# Nanobody substitutions against a 6-phosphogluconolactonase-like protein

The starting design is a nanobody modelled against loops and helices of a 6-phosphogluconolactonase-like protein from Saccharomycetales.

Target: MVSVCKRDSGTDLANELGEFIIKRQNEALLSKQDHFYIAISGGSLINVLKKCLIDNKTIAAKVKWPQWRIYFVDERIVPFDSPDSNYGAFKKAILDPLSHNNDELNEGPTVYALNESLVGNGAAGNEKVAEDYESLLPKFPFHLLLLGFGPDGHTCSLFPNPEHRYLVEERKRHVMYCHDSPKPPSDRITITLPVIKSANSIAFVGEGASKQEILHEIFDIKNEKLPTVMVNDIGKDVYWFVNTIAFEKTKAIDITVV

Starting binder: EVQLVESGGGLVQPGGSLRLSCAASGSISSFRVQAWYRQAPGKGRELVAGILDSGSTKYADSVKGRFTISRDNAKNTLYLQMNSLRPEDTAVYYCAFGLGYTYSRGGVDYWGQGTLVTVSS

This is the structural model for those sequences.
């Protein structure tokens, strides 16, 4: 089932996403895993998370960080201090404010990032990065995936162009090496459609006029070549958090917009 | 599956030294955090020292300057050098390995069985 949450301001959107995340956290903590298994995108999503999970004190007080097991849905195969690292960006925006690196009380989340020691060893090394990250994934479905998406309709590092169809065609592997990415940097790892299909809940986040054409393509045209459309088709419970400007060119007559 | 086995515990006088070892069976190339915890009688398990895959280290304030964590990746072995031991260091010491970046006790993926250190005065 696909649902859309539309809000006028970025602050309202972030707060709605934050309350949604807390609800999924609380549901997961009643499961036998007793932890919240979440995988996230980088990019502008990280700033939205900072707004709702760090800056909004009401929502932040509800986050049970020690029970969070955080993964990345895709990652650039670069050192963590590179500006292109999703882990590096997440650490600066979320982890550093929590101050858990110097915390004798051990109150922060567990974050599963790629093996940095494998970075910089060419294509064979990049394949080992993917294999290593796959070995870290939980042996059960993620409770929540938080996904960004691009103007080309990609999500994670699953791209719609013919040269990268091998990524969306994968049915067995859970993490793959994406070579020659259409967007820099060229070397990435990504979770695959099997992982996305199995997840309990999925939330896309998108803001701004640059998303207008692609959101129309996703919801009104339903272009089957787009990985975002594939996710809408296979996902168990799919939510889209978008602002009014981003959704301006989208009718979505067959979807509940709240 | 990974198993962790501690050794090197024992009885020591105050001011003495011990070196703990933790041998891992299986591959440890994917571990992000290796750490020592301890549990004194009637208390909870607390972080003593940790080392990240980067080599960055962290120490509890109570052991800074006295304890040194190190590892030998070729031997899949983690060490804790304990100098200037005090009676309050008496505890069961546990080796802990994690696949994620955290020093949170709840984030530990593999625990050893523990080795007893007694510092008697």
């Amino acid at each position: 089932m696909v649902s859309v949450c539309k809000r006028d301001s970025g602050t309202d959107l972030a707060n709605e996403l934050g309350e949604f995340i807390i609800k999924r956290q609380n549901e997961a903590l009643l499961s036998k895993q007793d932890h919240f298994y979440i995988a996230i995108s980088g990019g502008s999503l990280i700033n939205v998370l900072k707004k709702c999970l760090i800056d909004n004190k009401t929502i932040a007080a509800k986050v049970k960080w020690p029970q969070w097991r955080i993964y990345f849905v895709d990652e650039r195969i670069v050192p963590f201090d590179s500006p292109d690292s999703n882990y590096g960006a997440f650490k600066k925006a979320i982890l550093d404010p929590l101050s858990h690196n110097n915390d004798e009380l051990n109150e922060g989340p567990t974050v599963y990032a790629l093996n940095e020691s494998l970075v910089g060893n060419g294509a064979a090394g990049n394949e080992k990065v993917a294999e290593d990250y796959e070995s870290l994934l939980p042996k059960f479905p993620f409770h929540l995936l938080l996904l960004g998406f691009g103007p080309d309709g990609h999500t994670c590092s699953l791209f719609p162009n013919p040269e990268h169809r091998y990524l969306v065609e994968e049915r067995k592997r859970h993490v793959m090496y994406c070579h020659d990415s259409p967007k820099p940097p060229s070397d990435r790892i990504t979770i695959t459609l099997p992982v996305i299909k199995s997840a309990n809940s999925i939330a896309f986040v998108g803001e701004g006029a640059s998303k207008q054409e692609i959101l129309h393509e996703i919801f009104d045209i339903k272009n089957e070549k787009l990985p975002t459309v594939m996710v809408n088709d296979i996902g168990k419970d799919v939510y889209w958090f978008v602002n009014t400007i981003a959704f301006e060119k989208t009718k979505a007559i067959d979807i509940t917009v709240v | 599956e990974v198993q962790l086995v501690e050794s090197g515990g024992g009885l020591v006088q105050p001011g003495g030294s011990l070196r703990l070892s933790c041998a891992a069976s299986g591959s440890i190339s994917s571990f992000r955090v290796q750490a020592w915890y301890r549990q004194a009688p009637g208390k909870g398990r607390e972080l003593v020292a940790g080392i990240l895959d980067s080599g960055s280290t962290k120490y509890a304030d109570s052991v800074k300057g006295r304890f040194t964590i190190s590892r030998d990746n070729a031997k899949n072995t983690l060490y804790l050098q304990m100098n200037s031991l005090r009676p309050e260091d008496t505890a069961v010491y546990y080796c802990a390995f994690g696949l994620g970046y955290t020093y949170s006790r709840g984030g530990v993926d593999y625990w050893g069985q523990g080795t007893l250190v007694t510092v008697s005065s």

Numbering runs sequentially along each chain, without an antibody scheme. In the binder's CDR1, Arg32 forms a salt bridge with target Asp132, hydrogen-bonds to the Ala113 backbone and rests against Asn115. In CDR3, Tyr101 lies against target Phe80 and Ala113 and pairs backbones with Val111. Binder Leu99 meets target Leu136, Thr102 meets target Thr110, and the Gly106 backbone hydrogen-bonds to target Arg69.

All structures are computed, so every effect on binding is a prediction rather than a measurement. Each mutant is built on and compared with the reference, the best design so far.

Mutant 1. Arg32→Ile is expected to hurt badly. A short, branched hydrocarbon can supply neither arginine's salt bridge to target Asp132 nor its hydrogen bond to the Ala113 backbone. Those losses are the likely cause, although the mutant has no reliable placement to inspect.

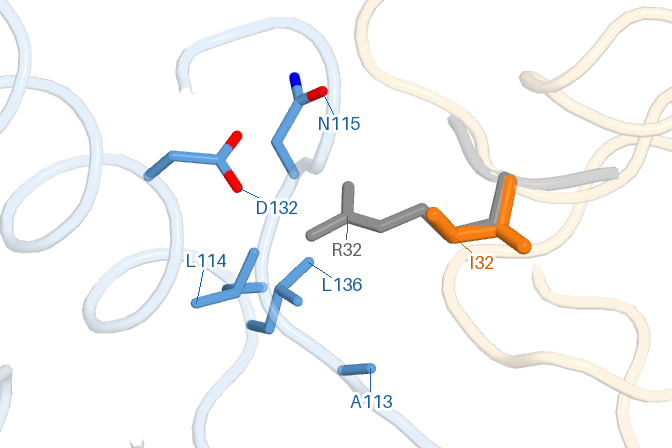
Arg32→Ile overlaid on the reference pose near target Ala113, Asn115 and Asp132, with the old side chain gray, the new one orange and target residues blue. Only one of the repeated predictions is pictured each time, with dashes for its possible hydrogen bonds; the discussion ignores those that don't recur across predictions.

Mutant 2. Thr102→Val gives a large predicted loss. Threonine sits against target Thr110, whereas valine only grazes it and Pro109. The two side chains are nearly the same size, which suggests that the hydroxyl matters beside this target loop.

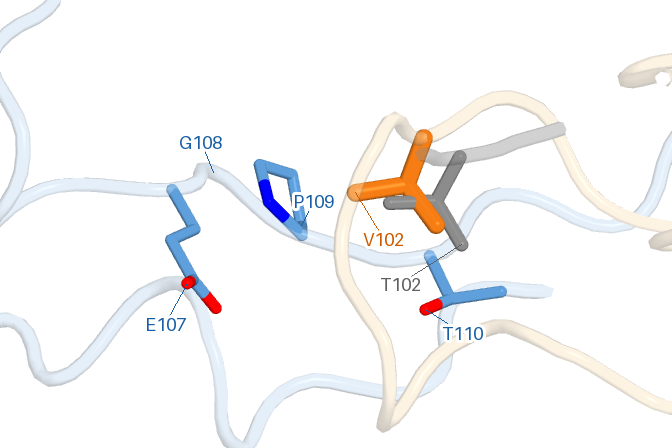
Thr102→Val beside target Pro109 and Thr110.

Mutant 3. With Gly107→Leu, the modelled interface deteriorates sharply. Glycine lies at the edge of contact with target Arg69 and Thr110, and the leucine mutant cannot be placed with confidence. CDR3 may need glycine's small size or backbone freedom here.

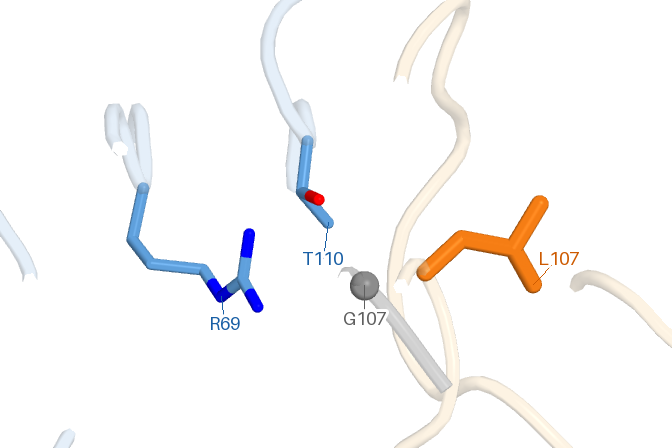
Gly107→Leu beside target Arg69 and Thr110.

Mutant 4. Arg32→Tyr brings a large predicted loss. No dependable binding geometry emerges. Tyrosine can donate a hydrogen bond but, like isoleucine, offers no positive charge to target Asp132, pointing again to the salt bridge.

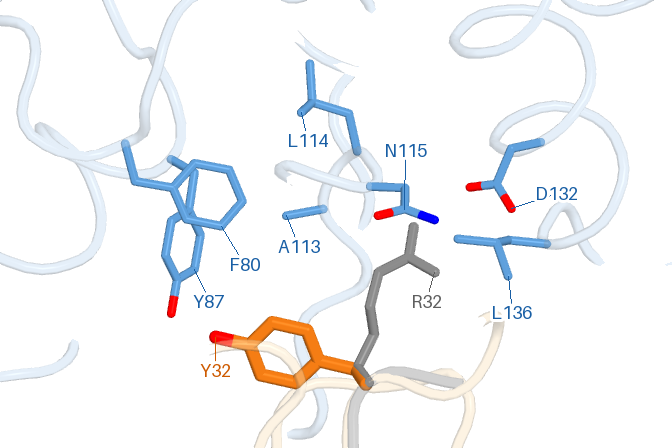
Arg32→Tyr overlaid on the reference pose near target Phe80, Ala113, Asn115 and Asp132.

Mutant 5. Lys58→His + Ser104→Leu is expected to hurt greatly. In the reference, Lys58 only brushes target Asp103 and Glu104, and Ser104 skims target Pro66, Asn106 and Gly108. These light contacts do not explain why the mutant lacks a clear pose, and neither substitution can be blamed alone.

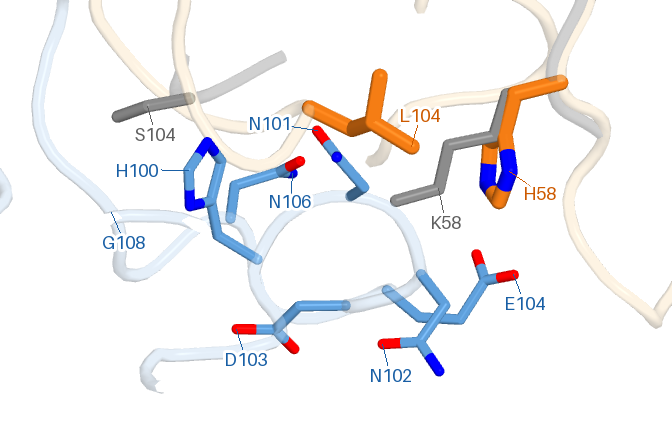
Lys58→His + Ser104→Leu overlaid on the reference pose near target Asp103, Glu104, Asn106 and Gly108.

Mutant 6. With Val33→Thr + Asp53→Met, the modelled interface improves, and this becomes the reference. In CDR2, Asp53 has no lasting target contact, while methionine reaches target Asn115. Binder position 33 makes no steady contact before or after. The long, flexible methionine plausibly adds useful packing, but the two effects are not separated.

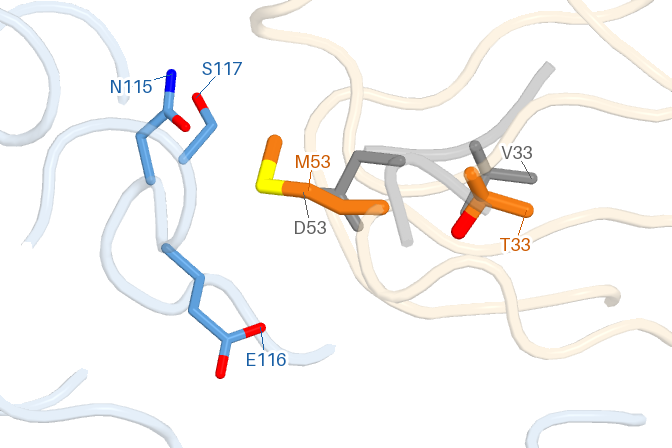
Val33→Thr + Asp53→Met with target Asn115, Glu116 and Ser117.

Mutant 7. Lys58→Thr leaves the prediction essentially unchanged and is not kept. Lysine, which now leans on target Glu104, gives way to a shorter residue that just reaches target Leu105. The lysine's packing appears to contribute little in this design.

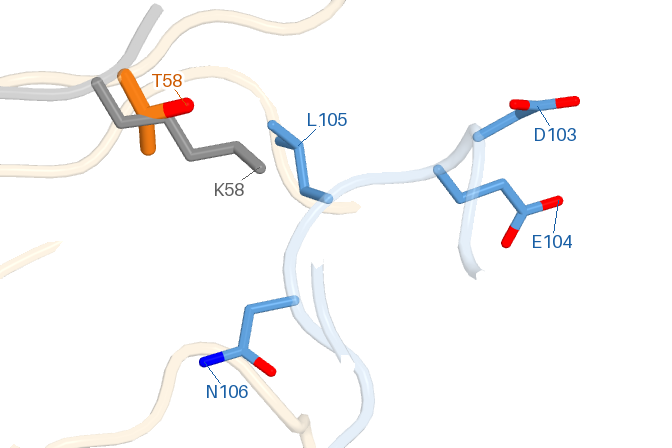
Lys58→Thr beside target Asp103, Glu104 and Leu105.

Mutant 8. Gly100→Asp + Tyr103→Phe produces a large predicted loss. Binder Tyr103 lies against target Leu105 and pairs backbones with it; phenylalanine does neither, only grazing target Asn106. The new aspartate settles against target Thr110 and Tyr112, while binder Thr102 loses its packing on Thr110. Fresh hydrogen bonds from binder Tyr101 and Thr102 to the target backbone apparently fail to compensate. Either substitution could be rearranging CDR3.

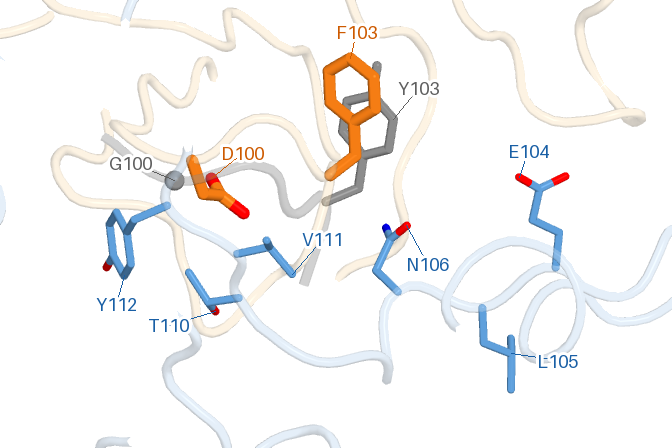
Gly100→Asp + Tyr103→Phe beside target Leu105, Asn106, Thr110 and Tyr112.

Mutant 9. Gly106→Asp is expected to help and is carried forward. The backbone hydrogen bond to target Arg69 survives, and the new side chain adds a salt bridge to that arginine, plus packing and a hydrogen bond with target His35. A short acidic residue seems well matched to this basic patch.

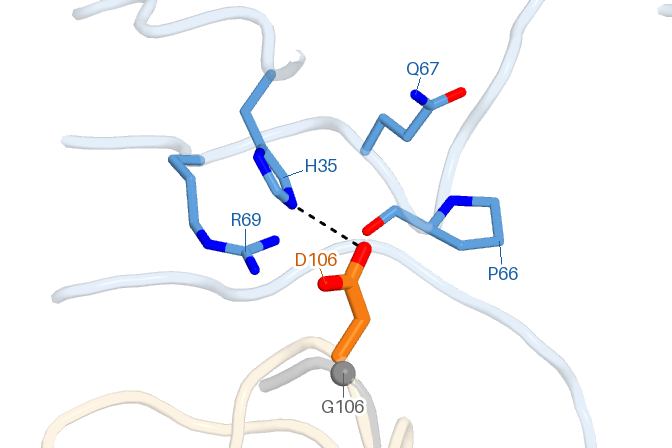
Gly106→Asp beside target His35 and Arg69.

Mutant 10. With Asp106→Tyr + Gly107→Tyr, the modelled interface deteriorates. Binder position 106 loses its hold on target His35 and Arg69, and the pose shifts. Tyr107 hydrogen-bonds to Arg69 instead and rests on target Asn106 and Thr110. Binder Met53 and Tyr103 gain packing, while Leu47 loses it with target Leu105 and Thr102 with target Thr110. The added contacts probably cannot repay the lost charge pair.

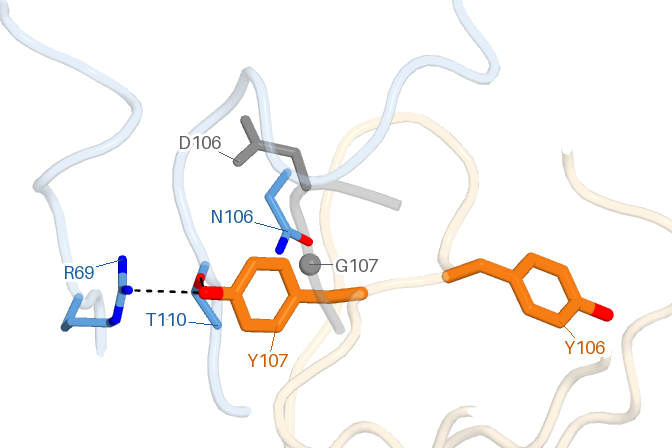
Asp106→Tyr + Gly107→Tyr near target Arg69, Asn106 and Thr110, with the old binder overlaid on the new pose.

Mutant 11. Thr33→Ile + Ser104→Gln yields a predicted gain and becomes the reference. Binder position 33 still lacks a stable contact. Where serine scarcely reaches the target, the longer glutamine fits against Pro66 and Asn106 and hydrogen-bonds to the Gly108 backbone, a plausible source of the gain. Elsewhere, binder Met53 meets target Glu116, Lys58 forms a salt bridge with target Asp103, and Thr102 hydrogen-bonds to the target's Leu105 backbone. Binder Leu47 leaves Leu105, and Asp106 gives up its backbone bond to target Arg69.

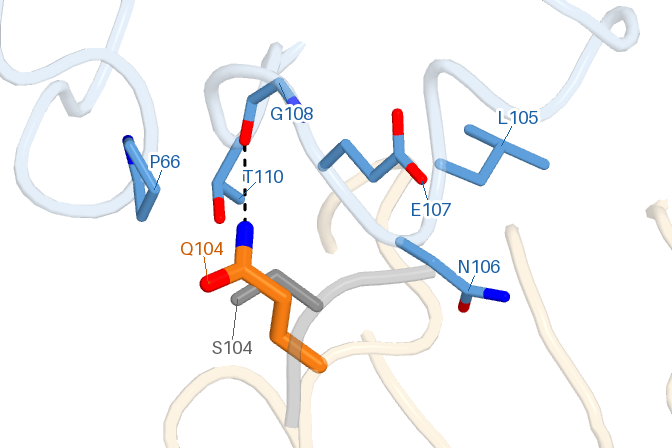
Ser104→Gln beside target Pro66, Asn106 and Gly108.

Mutant 12. Gln104→Ser is expected to hurt. Serine only skims target Pro66, Asn106 and Gly108, and the contacts just gained by binder Met53, Lys58 and Thr102 disappear, although Thr102 and Asp106 pick up others. Because Ile33 stays, this reversal isolates glutamine's contribution, which probably comes from its reach and its amide.

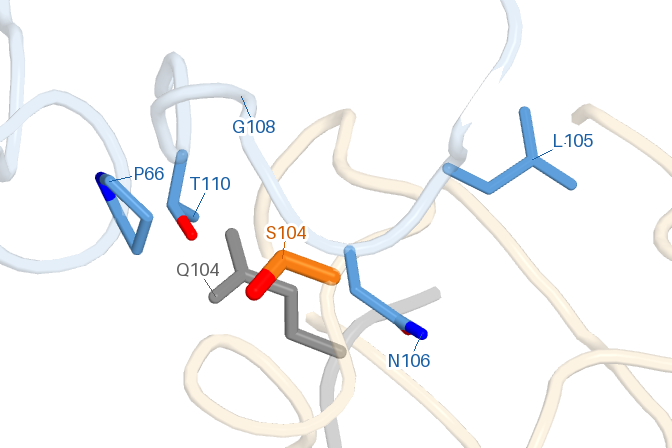
Gln104→Ser beside target Pro66, Asn106 and Gly108.

Mutant 13. Leu99→Gly + Tyr101→Trp causes a large predicted loss. The binder's placement becomes uncertain. Glycine removes the hydrophobic side chain that meets target Leu136, and tryptophan may be too bulky for tyrosine's seat on target Phe80 and Ala113. Either or both could be responsible.

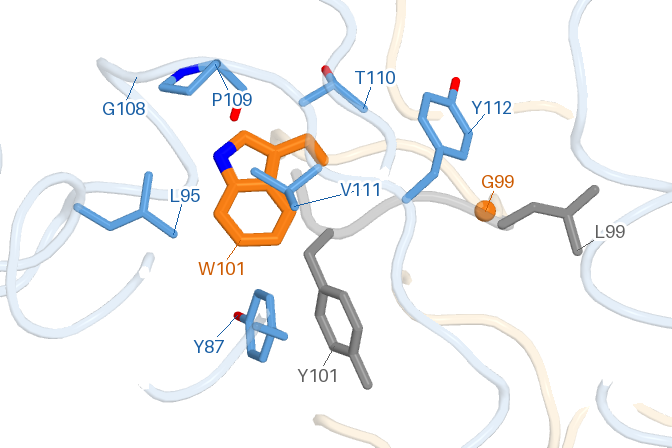
Leu99→Gly + Tyr101→Trp overlaid on the reference pose near target Tyr87, Thr110, Val111 and Tyr112.

Mutant 14. With Arg32→Lys + Tyr103→Asp, the modelled interface deteriorates severely. No trustworthy pose remains. Lysine keeps the charge but may not bridge target Asp132 and Ala113 as arginine's broad guanidinium group does, while aspartate is a poor partner for hydrophobic target Leu105. The pair leaves open whether lysine alone would be tolerated.

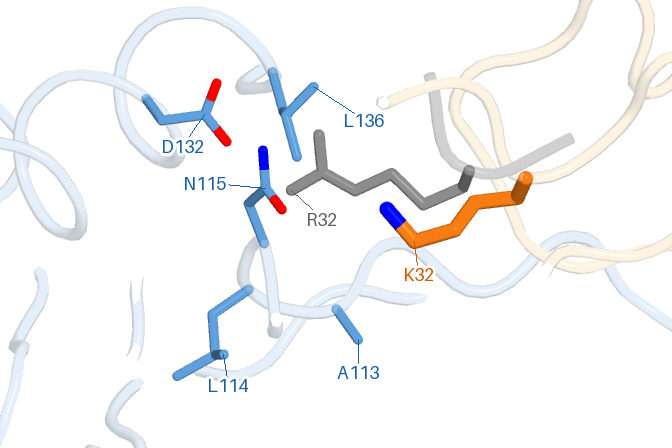
Arg32→Lys beside target Ala113, Asn115 and Asp132.

Mutant 15. Asp106→Leu is expected to hurt substantially. Leucine regains the backbone hydrogen bond to target Arg69 but forfeits the salt bridge and the hydrogen bond to target His35. Binder Met53 also loses target Glu116, while Ser30, Arg32 and Leu99 add contacts. Since leucine roughly resembles aspartate in shape, the carboxylate is probably what counts.

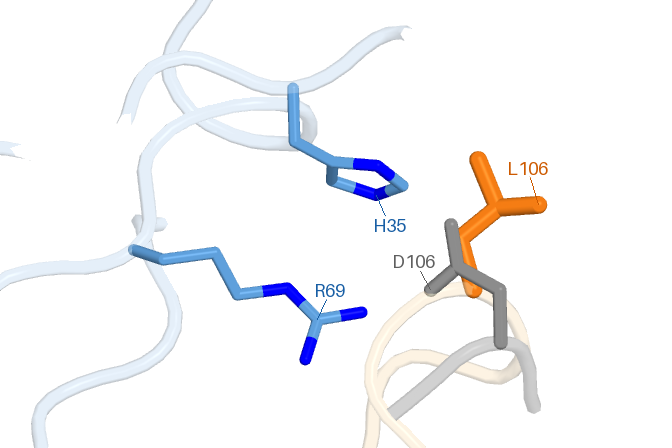
Asp106→Leu beside target His35 and Arg69.

The best design is mutant 11, a large predicted gain over the start, with a confidently modelled interface. It carries Val33→Ile + Asp53→Met + Ser104→Gln + Gly106→Asp.

Final binder: EVQLVESGGGLVQPGGSLRLSCAASGSISSFRIQAWYRQAPGKGRELVAGILMSGSTKYADSVKGRFTISRDNAKNTLYLQMNSLRPEDTAVYYCAFGLGYTYQRDGVDYWGQGTLVTVSS

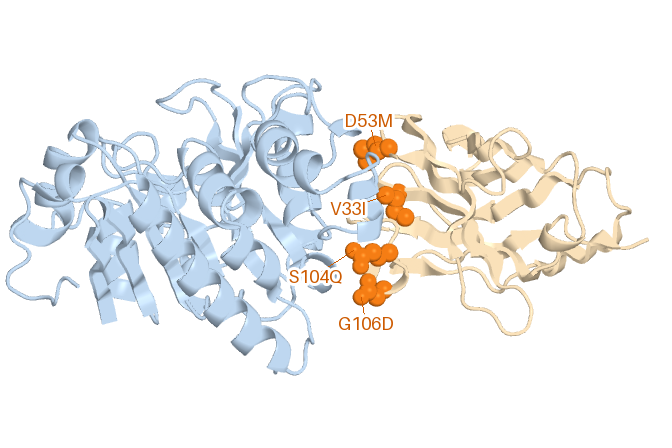
The final complex, with the target pale blue, the binder pale orange and side chains that differ from the start as orange spheres.

For this target, the predictions favor a binder with complementary charges: Arg32 facing target Asp132, and Asp106 facing target Arg69 and His35. They also favor a CDR3 that follows the target's backbone, with Tyr101 paired to target Val111, Tyr103 to target Leu105, a hydroxyl-bearing Thr102 beside target Thr110, and a long, polar Gln104 reaching target Gly108.

Packing from binder Leu99 and Met53 accompanies the best design, but these residues, like Ile33 and the two tyrosines, are changed only in pairs, so their individual needs are less certain. Binder position 58 tolerates threonine, at least before its salt bridge forms.

The predictions argue against uncharged replacements at binder positions 32 and 106, valine at 102, a return to serine at 104, and bulk in place of Gly107. Extra contacts elsewhere are not expected to make up for losing the charge pairs or disturbing the fit of CDR3.